Q: Which surface of Immunity protein 8, from Listeria seeligeri, does this 87-residue minibinder cover?

Target: MKRLEVKDYYSADIADLEDFSPDDVNNFYFHLEFNINEVSDERSSIFSVVVATPYSLNQRKINVKTSKTKFLVVNQFDWNEIKNKIKRITEDCQCDYSNIEVLLDYFNWEYE

Starting binder: NSKLLTEEEVDELVSKGKAIHREYRAKVKKAKDSAERAKANDAYKAKAQALVDEVSKKSPAFKEFYERMGIPPSTFILDQGQINLLQ

Co-folded model of the target and the binder:
Amino acid sequence: MKRLEVKDYYSADIADLEDFSPDDVNNFYFHLEFNINEVSDERSSIFSVVVATPYSLNQRKINVKTSKTKFLVVNQFDWNEIKNKIKRITEDCQCDYSNIEVLLDYFNWEYE
Amino acid sequence: NSKLLTEEEVDELVSKGKAIHREYRAKVKKAKDSAERAKANDAYKAKAQALVDEVSKKSPAFKEFYERMGIPPSTFILDQGQINLLQ
């Protein structure tokens, strides 16, 4: 079982994720990137999700289940909650046989 | 479900978007402080906007679609779900 860690969260569209307050609490849609690495290996891979509200997805007529884009659907912007969800998904994948490949069910892989 | 771009135009958009994003990630990785990260963000947003503008010039239908979506260009050029709907 490999130990994975998530770090280095960033988004080009949000200068300070810790202090972000969306203009419309029910309608936001942004790309979030983060590194996932195996703790015993200094190599890391870049993954991403689109963080989106149900309202924002509906306005864009996006069906999450059929989209090639991986989403983290949230009802509000709560940065600690978003980080915790990503960490939990990553930790749950650590228990699987092909743990890095299982991450692709949940996250977009950015090929680095 | 309207065809706003050809399959080749979609492939080109995706390829250019990924190249712009790779350059951005390299700059973010090298950034040592918030000022350098802001520079990287600004450059990326500018290049993403230029790509959207290029496609909009070639396809007025795409331009109308993009303006209605209200998505920042930096998020849009990586959104495979939205881009695939254009073909």

A: Its helices cover the target's Tyr10 to Asp13 loop and strand residues including Tyr29, His31 and Glu33. Every structure, gain, loss and tie here is computed rather than measured. Each design is compared with the reference, the best so far, initially the starting binder.

Q: What happens with binder Thr75 to Ser and Gly81 to Gln?

A: The design ranks lower. Thr75 hydrogen-bonds to target Asp13 and rests against Tyr29, Phe30 and His31, while Gly81's backbone bonds to target Thr69. The variant has no reliable placement, leaving the cause open.

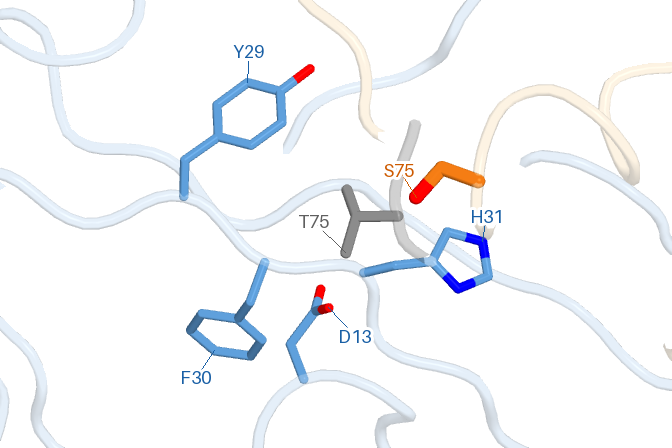
Thr75 to Ser, old side chain gray and new orange, with target Asp13, Tyr29, Phe30 and His31 in blue. Here and below, any dashes link polar atoms that lie close in one sampled model; a bond that most other predictions lack is treated as absent in the text.

Q: And Asn41 to Val, in helix 2?

A: It is predicted to weaken binding greatly. Asn41 lies against target Ala12. Branched, nonpolar valine may suit this loop poorly, though no dependable pose shows how.

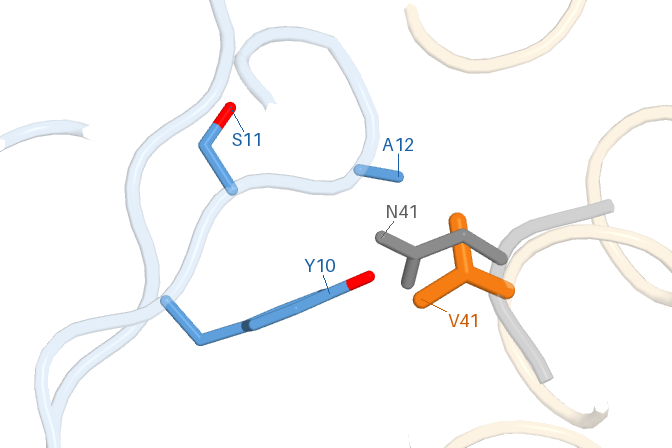
Asn41 to Val beside target Tyr10, Ser11 and Ala12.

Q: Tyr24 to Trp with Ile71 to Gln?

A: The pair is expected to enhance affinity and becomes the reference. In helix 1, the larger ring keeps target Tyr10 and Ala12 and adds Ser11. Loop residue 71 trades packing against target Tyr29 and Arg60 for a hydrogen bond to Arg60. Binder Arg37 and Asn41 also gain bonds to the target's backbone. Either substitution could be responsible.

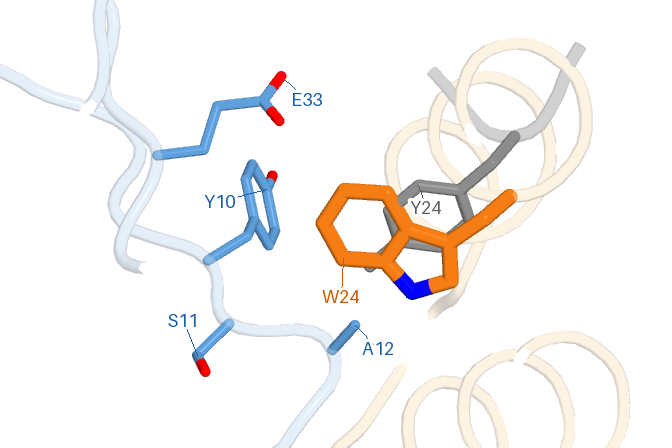
Tyr24 to Trp with target Tyr10, Ser11, Ala12 and Glu33.

Q: What about Trp24 to Lys, Asp79 to Ser and Gln80 to His?

A: This ranks far lower, without a trustworthy pose. It removes the ring covering the target loop and the carboxylate bonding to target Tyr29 and Thr69, plausibly greater losses than Gln80, which only grazes Thr69.

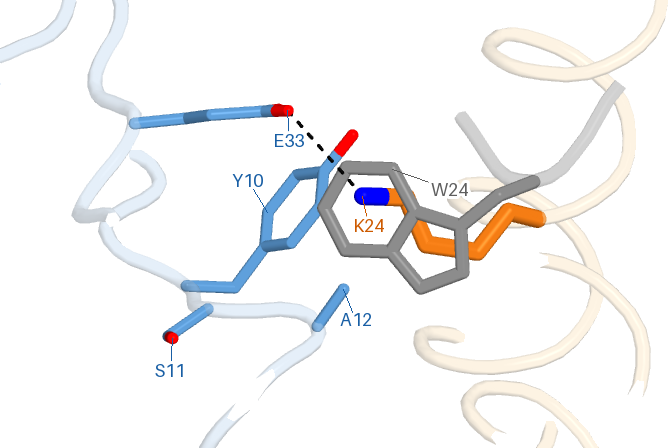
Trp24 to Lys with target Tyr10, Ser11, Ala12 and Glu33.

Q: Asn41 to Ser, Gln71 to Met and Gln82 to Arg?

A: They underperform badly in silico. Asn41 bonds to the backbone of target Ser11 and Ala12, which shorter serine scarcely reaches. Met71 meets target Tyr29 instead of bonding to Arg60, and Arg82 loses most of the packing against target Ile62. The binder also shifts, further obscuring the cause.

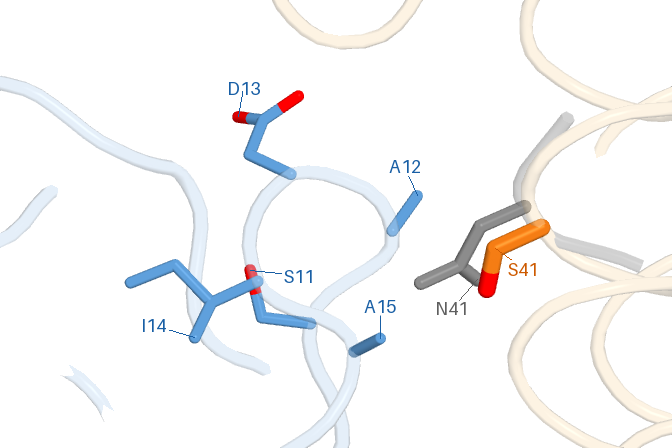
Asn41 to Ser beside target residues Ser11 through Ala15.

Q: Trp24 to His, Met69 to Asn and Thr75 to Leu?

A: Predicted binding weakens sharply, and the binder's placement is uncertain. Histidine offers the target loop less surface, and leucine cannot reproduce Thr75's hydrogen bond to target Asp13, so both may contribute. Met69 has no stable contact to lose.

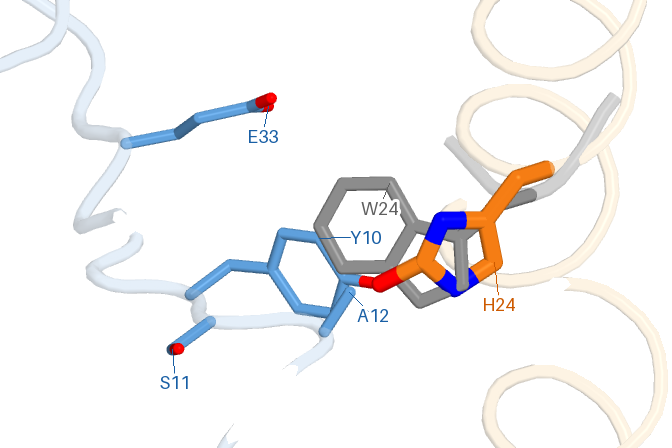
Trp24 to His with target Tyr10, Ser11, Ala12 and Glu33.

Q: In helix 5, Gln80 to Met and Asn84 to Gln?

A: The ranking hardly moves, so the reference stays. Residue 80 skims target Thr69 either way, and the longer Gln84 reaches target Lys68 without evident benefit.

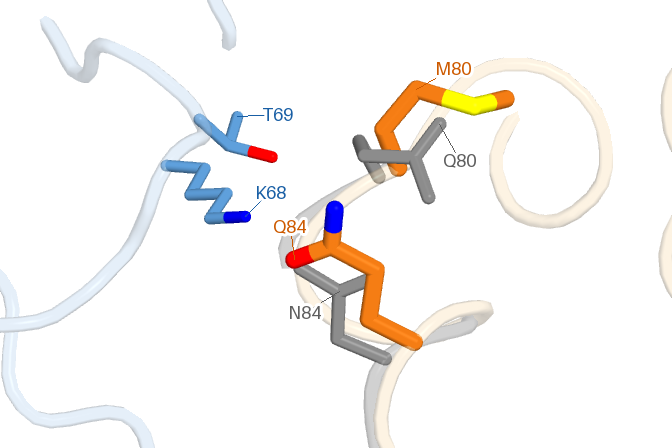
Gln80 to Met and Asn84 to Gln near target Lys68 and Thr69.

Q: Asn41 to Ser with Gln80 to Ser?

A: This is expected to reduce affinity greatly, and no reliable complex emerges. Since Gln80 makes little contact, losing Asn41's bonds to the target backbone is the likelier cause.

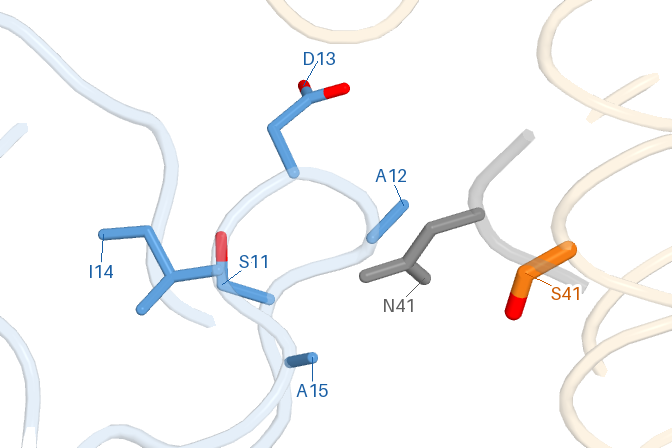
Asn41 to Ser alongside target residues Ser11 through Ala15.

Q: Leu4 to His, Thr75 to Gln and Asp79 to Gln?

A: The design ranks higher, and all three carry forward. The binder shifts, with Gln75 lying against target His31 in place of threonine's contacts with Asp13 and Tyr29. Gln79 loses aspartate's hydrogen bonds, and residue 4 makes no lasting contact either way. Binder Lys18 and His21 gain contacts with target Tyr111 and Glu33, respectively, which may compensate, but the substituted residues' own contacts don't explain the gain.

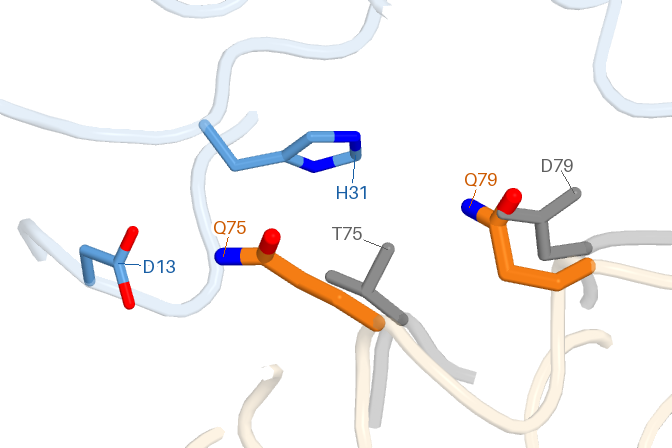
Thr75 to Gln and Asp79 to Gln near target Asp13 and His31, with the old binder overlaid on the new pose.

Q: How does Lys29 to Phe fare?

A: It underperforms in silico. A salt bridge with target Asp8 gives way to a ring that only brushes Tyr10, and binder Leu78 loses contact with target Glu110.

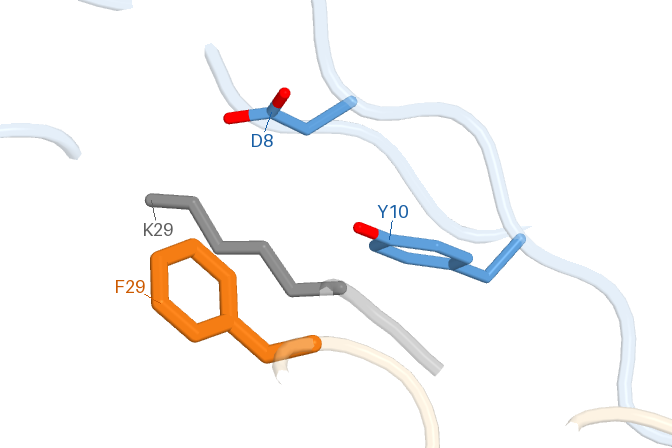
Lys29 to Phe with target Asp8 and Tyr10.

Q: Trp24 to Tyr, Arg25 to Gln and Gln75 to Ala?

A: Together they are predicted to weaken binding. Arg25 forms a salt bridge with target Glu33, bonds to Asn35 and lies against Ile46, whereas neutral Gln25 only bonds to target Tyr10. Tyr24 gives up target Ser11 and Glu33, while Ala75 retains target His31. Poorer engagement of Glu33 may be the cost.

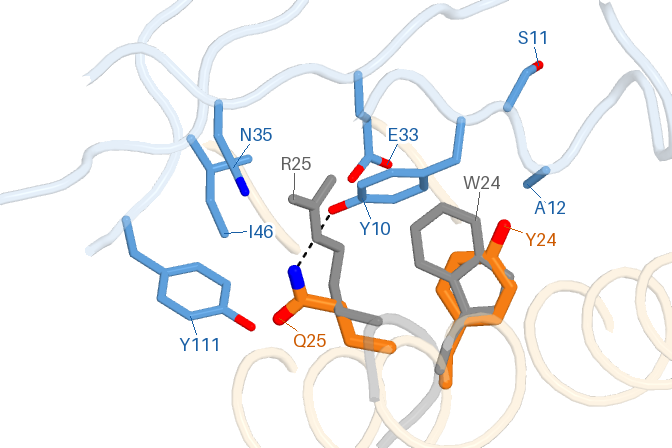
Arg25 to Gln and Trp24 to Tyr amid target residues including Tyr10, Glu33, Asn35 and Ile46.

Q: Leu78 to Val, in helix 4?

A: It ranks about level and is not kept. Both side chains touch target Glu110, so the smaller one apparently suffices.

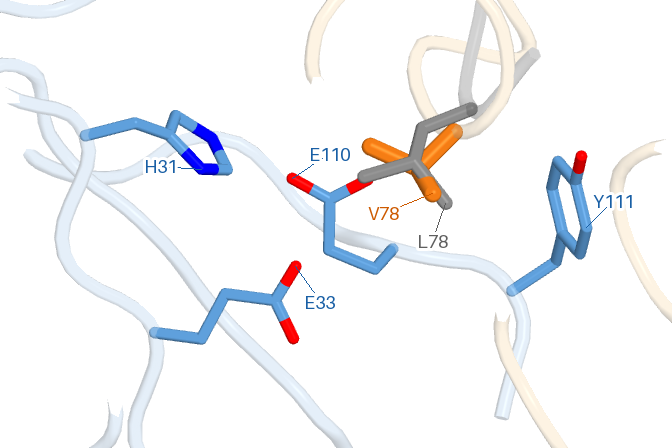
Leu78 to Val with target His31, Glu33, Glu110 and Tyr111.

Q: Arg22 to Ala, Arg25 to Gln and Gln75 to Ala?

A: These are expected to reduce affinity. Ala22 loses arginine's contact with target Tyr111, Gln25 replaces the salt bridge to target Glu33 with a hydrogen bond, and Ala75 still touches target His31. Arg25's charge may matter, but both designs removing it also shorten Gln75.

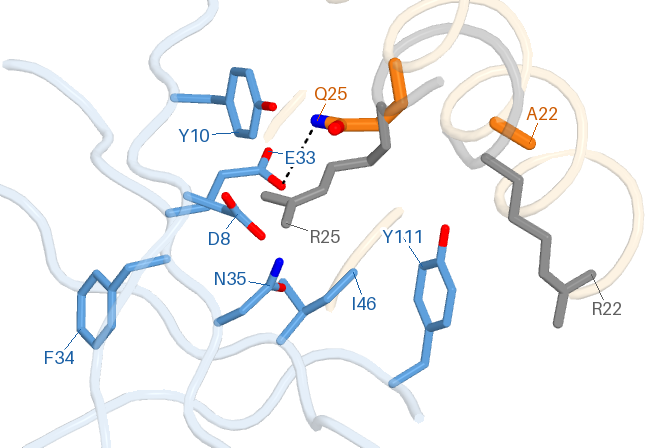
Arg25 to Gln and Arg22 to Ala amid target residues including Tyr10, Glu33 and Tyr111.

Q: Trp24 to Val with Arg37 to Ile?

A: Predicted affinity is essentially unchanged, and the reference stands. Val24 touches only target Tyr10, and Ile37 stays against target Ala15 without arginine's bond to its backbone. New hydrogen bonds, from binder Arg25 to target Asp8's backbone and binder Asn41 to target Tyr10, may offset those losses.

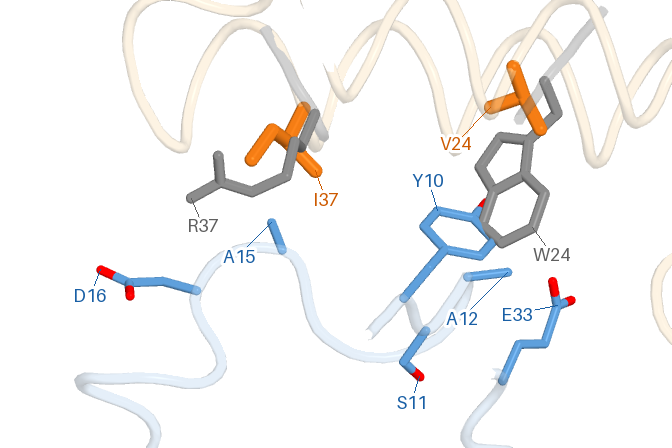
Trp24 to Val and Arg37 to Ile amid target residues including Tyr10, Ala12 and Ala15.

Q: And Lys29 to Ala?

A: It roughly ties, so lysine stays. Alanine also loses the salt bridge to target Asp8 and only brushes Tyr10. The bridge therefore seems dispensable, and phenylalanine's penalty may come from its bulk.

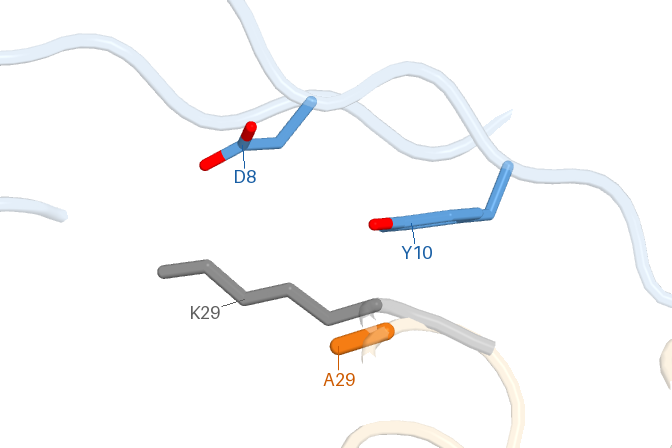
Lys29 to Ala with target Asp8 and Tyr10.

Q: Tyr44 to Phe, in helix 2?

A: It is predicted to strengthen binding greatly and becomes the reference. Both rings sit against target Ala12, whose methyl group may prefer a neighbour without a hydroxyl. Elsewhere, binder Arg25 gains a salt bridge to target Glu110, and binder Gln71 and Gln75 bond to target Tyr29 and Asp13, respectively, while some contacts with Tyr111 disappear.

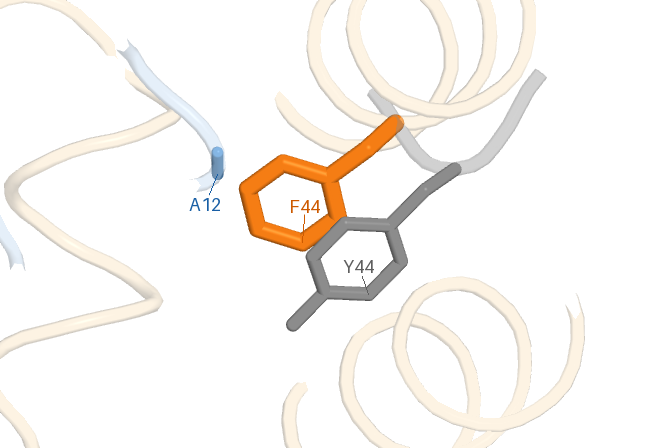
Tyr44 to Phe beside target Ala12.

Q: Trp24 to Arg with Glu54 to Lys?

A: The pair ranks far lower and yields no credible pose. Glu54 has no consistent target contact, so suspicion falls on placing a charge where tryptophan covers target Tyr10, Ser11, Ala12 and Glu33.

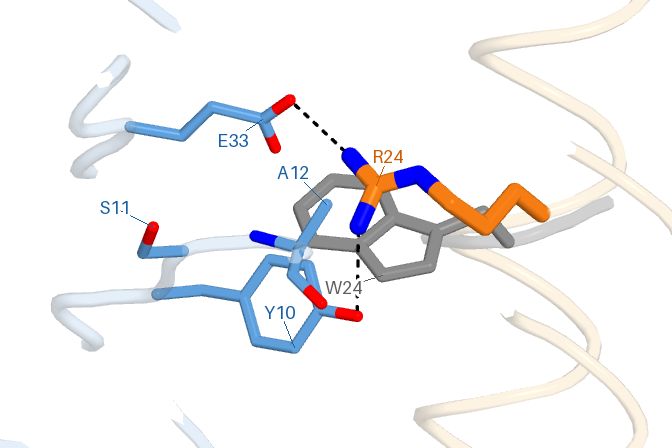
Trp24 to Arg with target Tyr10, Ser11, Ala12 and Glu33.

Q: Which design is best overall?

A: The one combining Leu4 to His, Tyr24 to Trp, Tyr44 to Phe, Ile71 to Gln, Thr75 to Gln and Asp79 to Gln. It ranks far above the start, with a confidently predicted interface.

Its sequence: NSKHLTEEEVDELVSKGKAIHREWRAKVKKAKDSAERAKANDAFKAKAQALVDEVSKKSPAFKEFYERMGQPPSQFILQQGQINLLQ

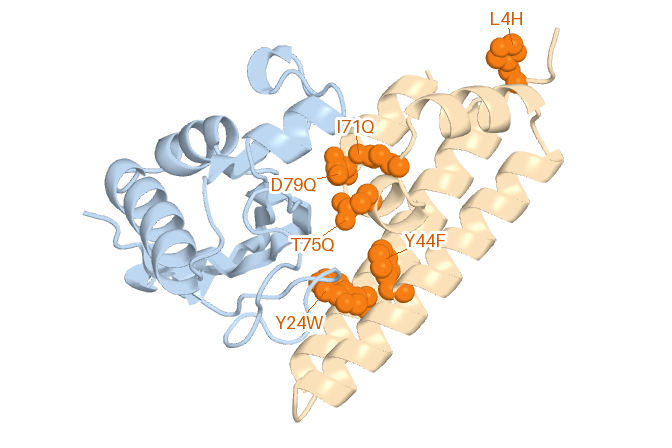
The final complex, target pale blue and binder pale orange, with side chains that differ from the start as orange spheres.

Q: What does this target want from a binder?

A: The predictions favor nonpolar cover for the target's Tyr10 to Ala12 stretch, from Phe44, the clearest single gain, and Trp24, although valine there is tolerated alongside Ile37. They favor Asn41's amide for bonding to that loop's backbone, and Arg25's positive charge for target Glu33 and Glu110. Glutamines at binder positions 71, 75 and 79 supply hydrogen bonds to target Tyr29, Asp13 and Thr69 in the final model, though none is tested alone.

The predictions disfavor valine or serine at binder position 41 and phenylalanine at 29. Designs with lysine, histidine or arginine at 24, or glutamine at 25, also rank lower, although each carries other substitutions too.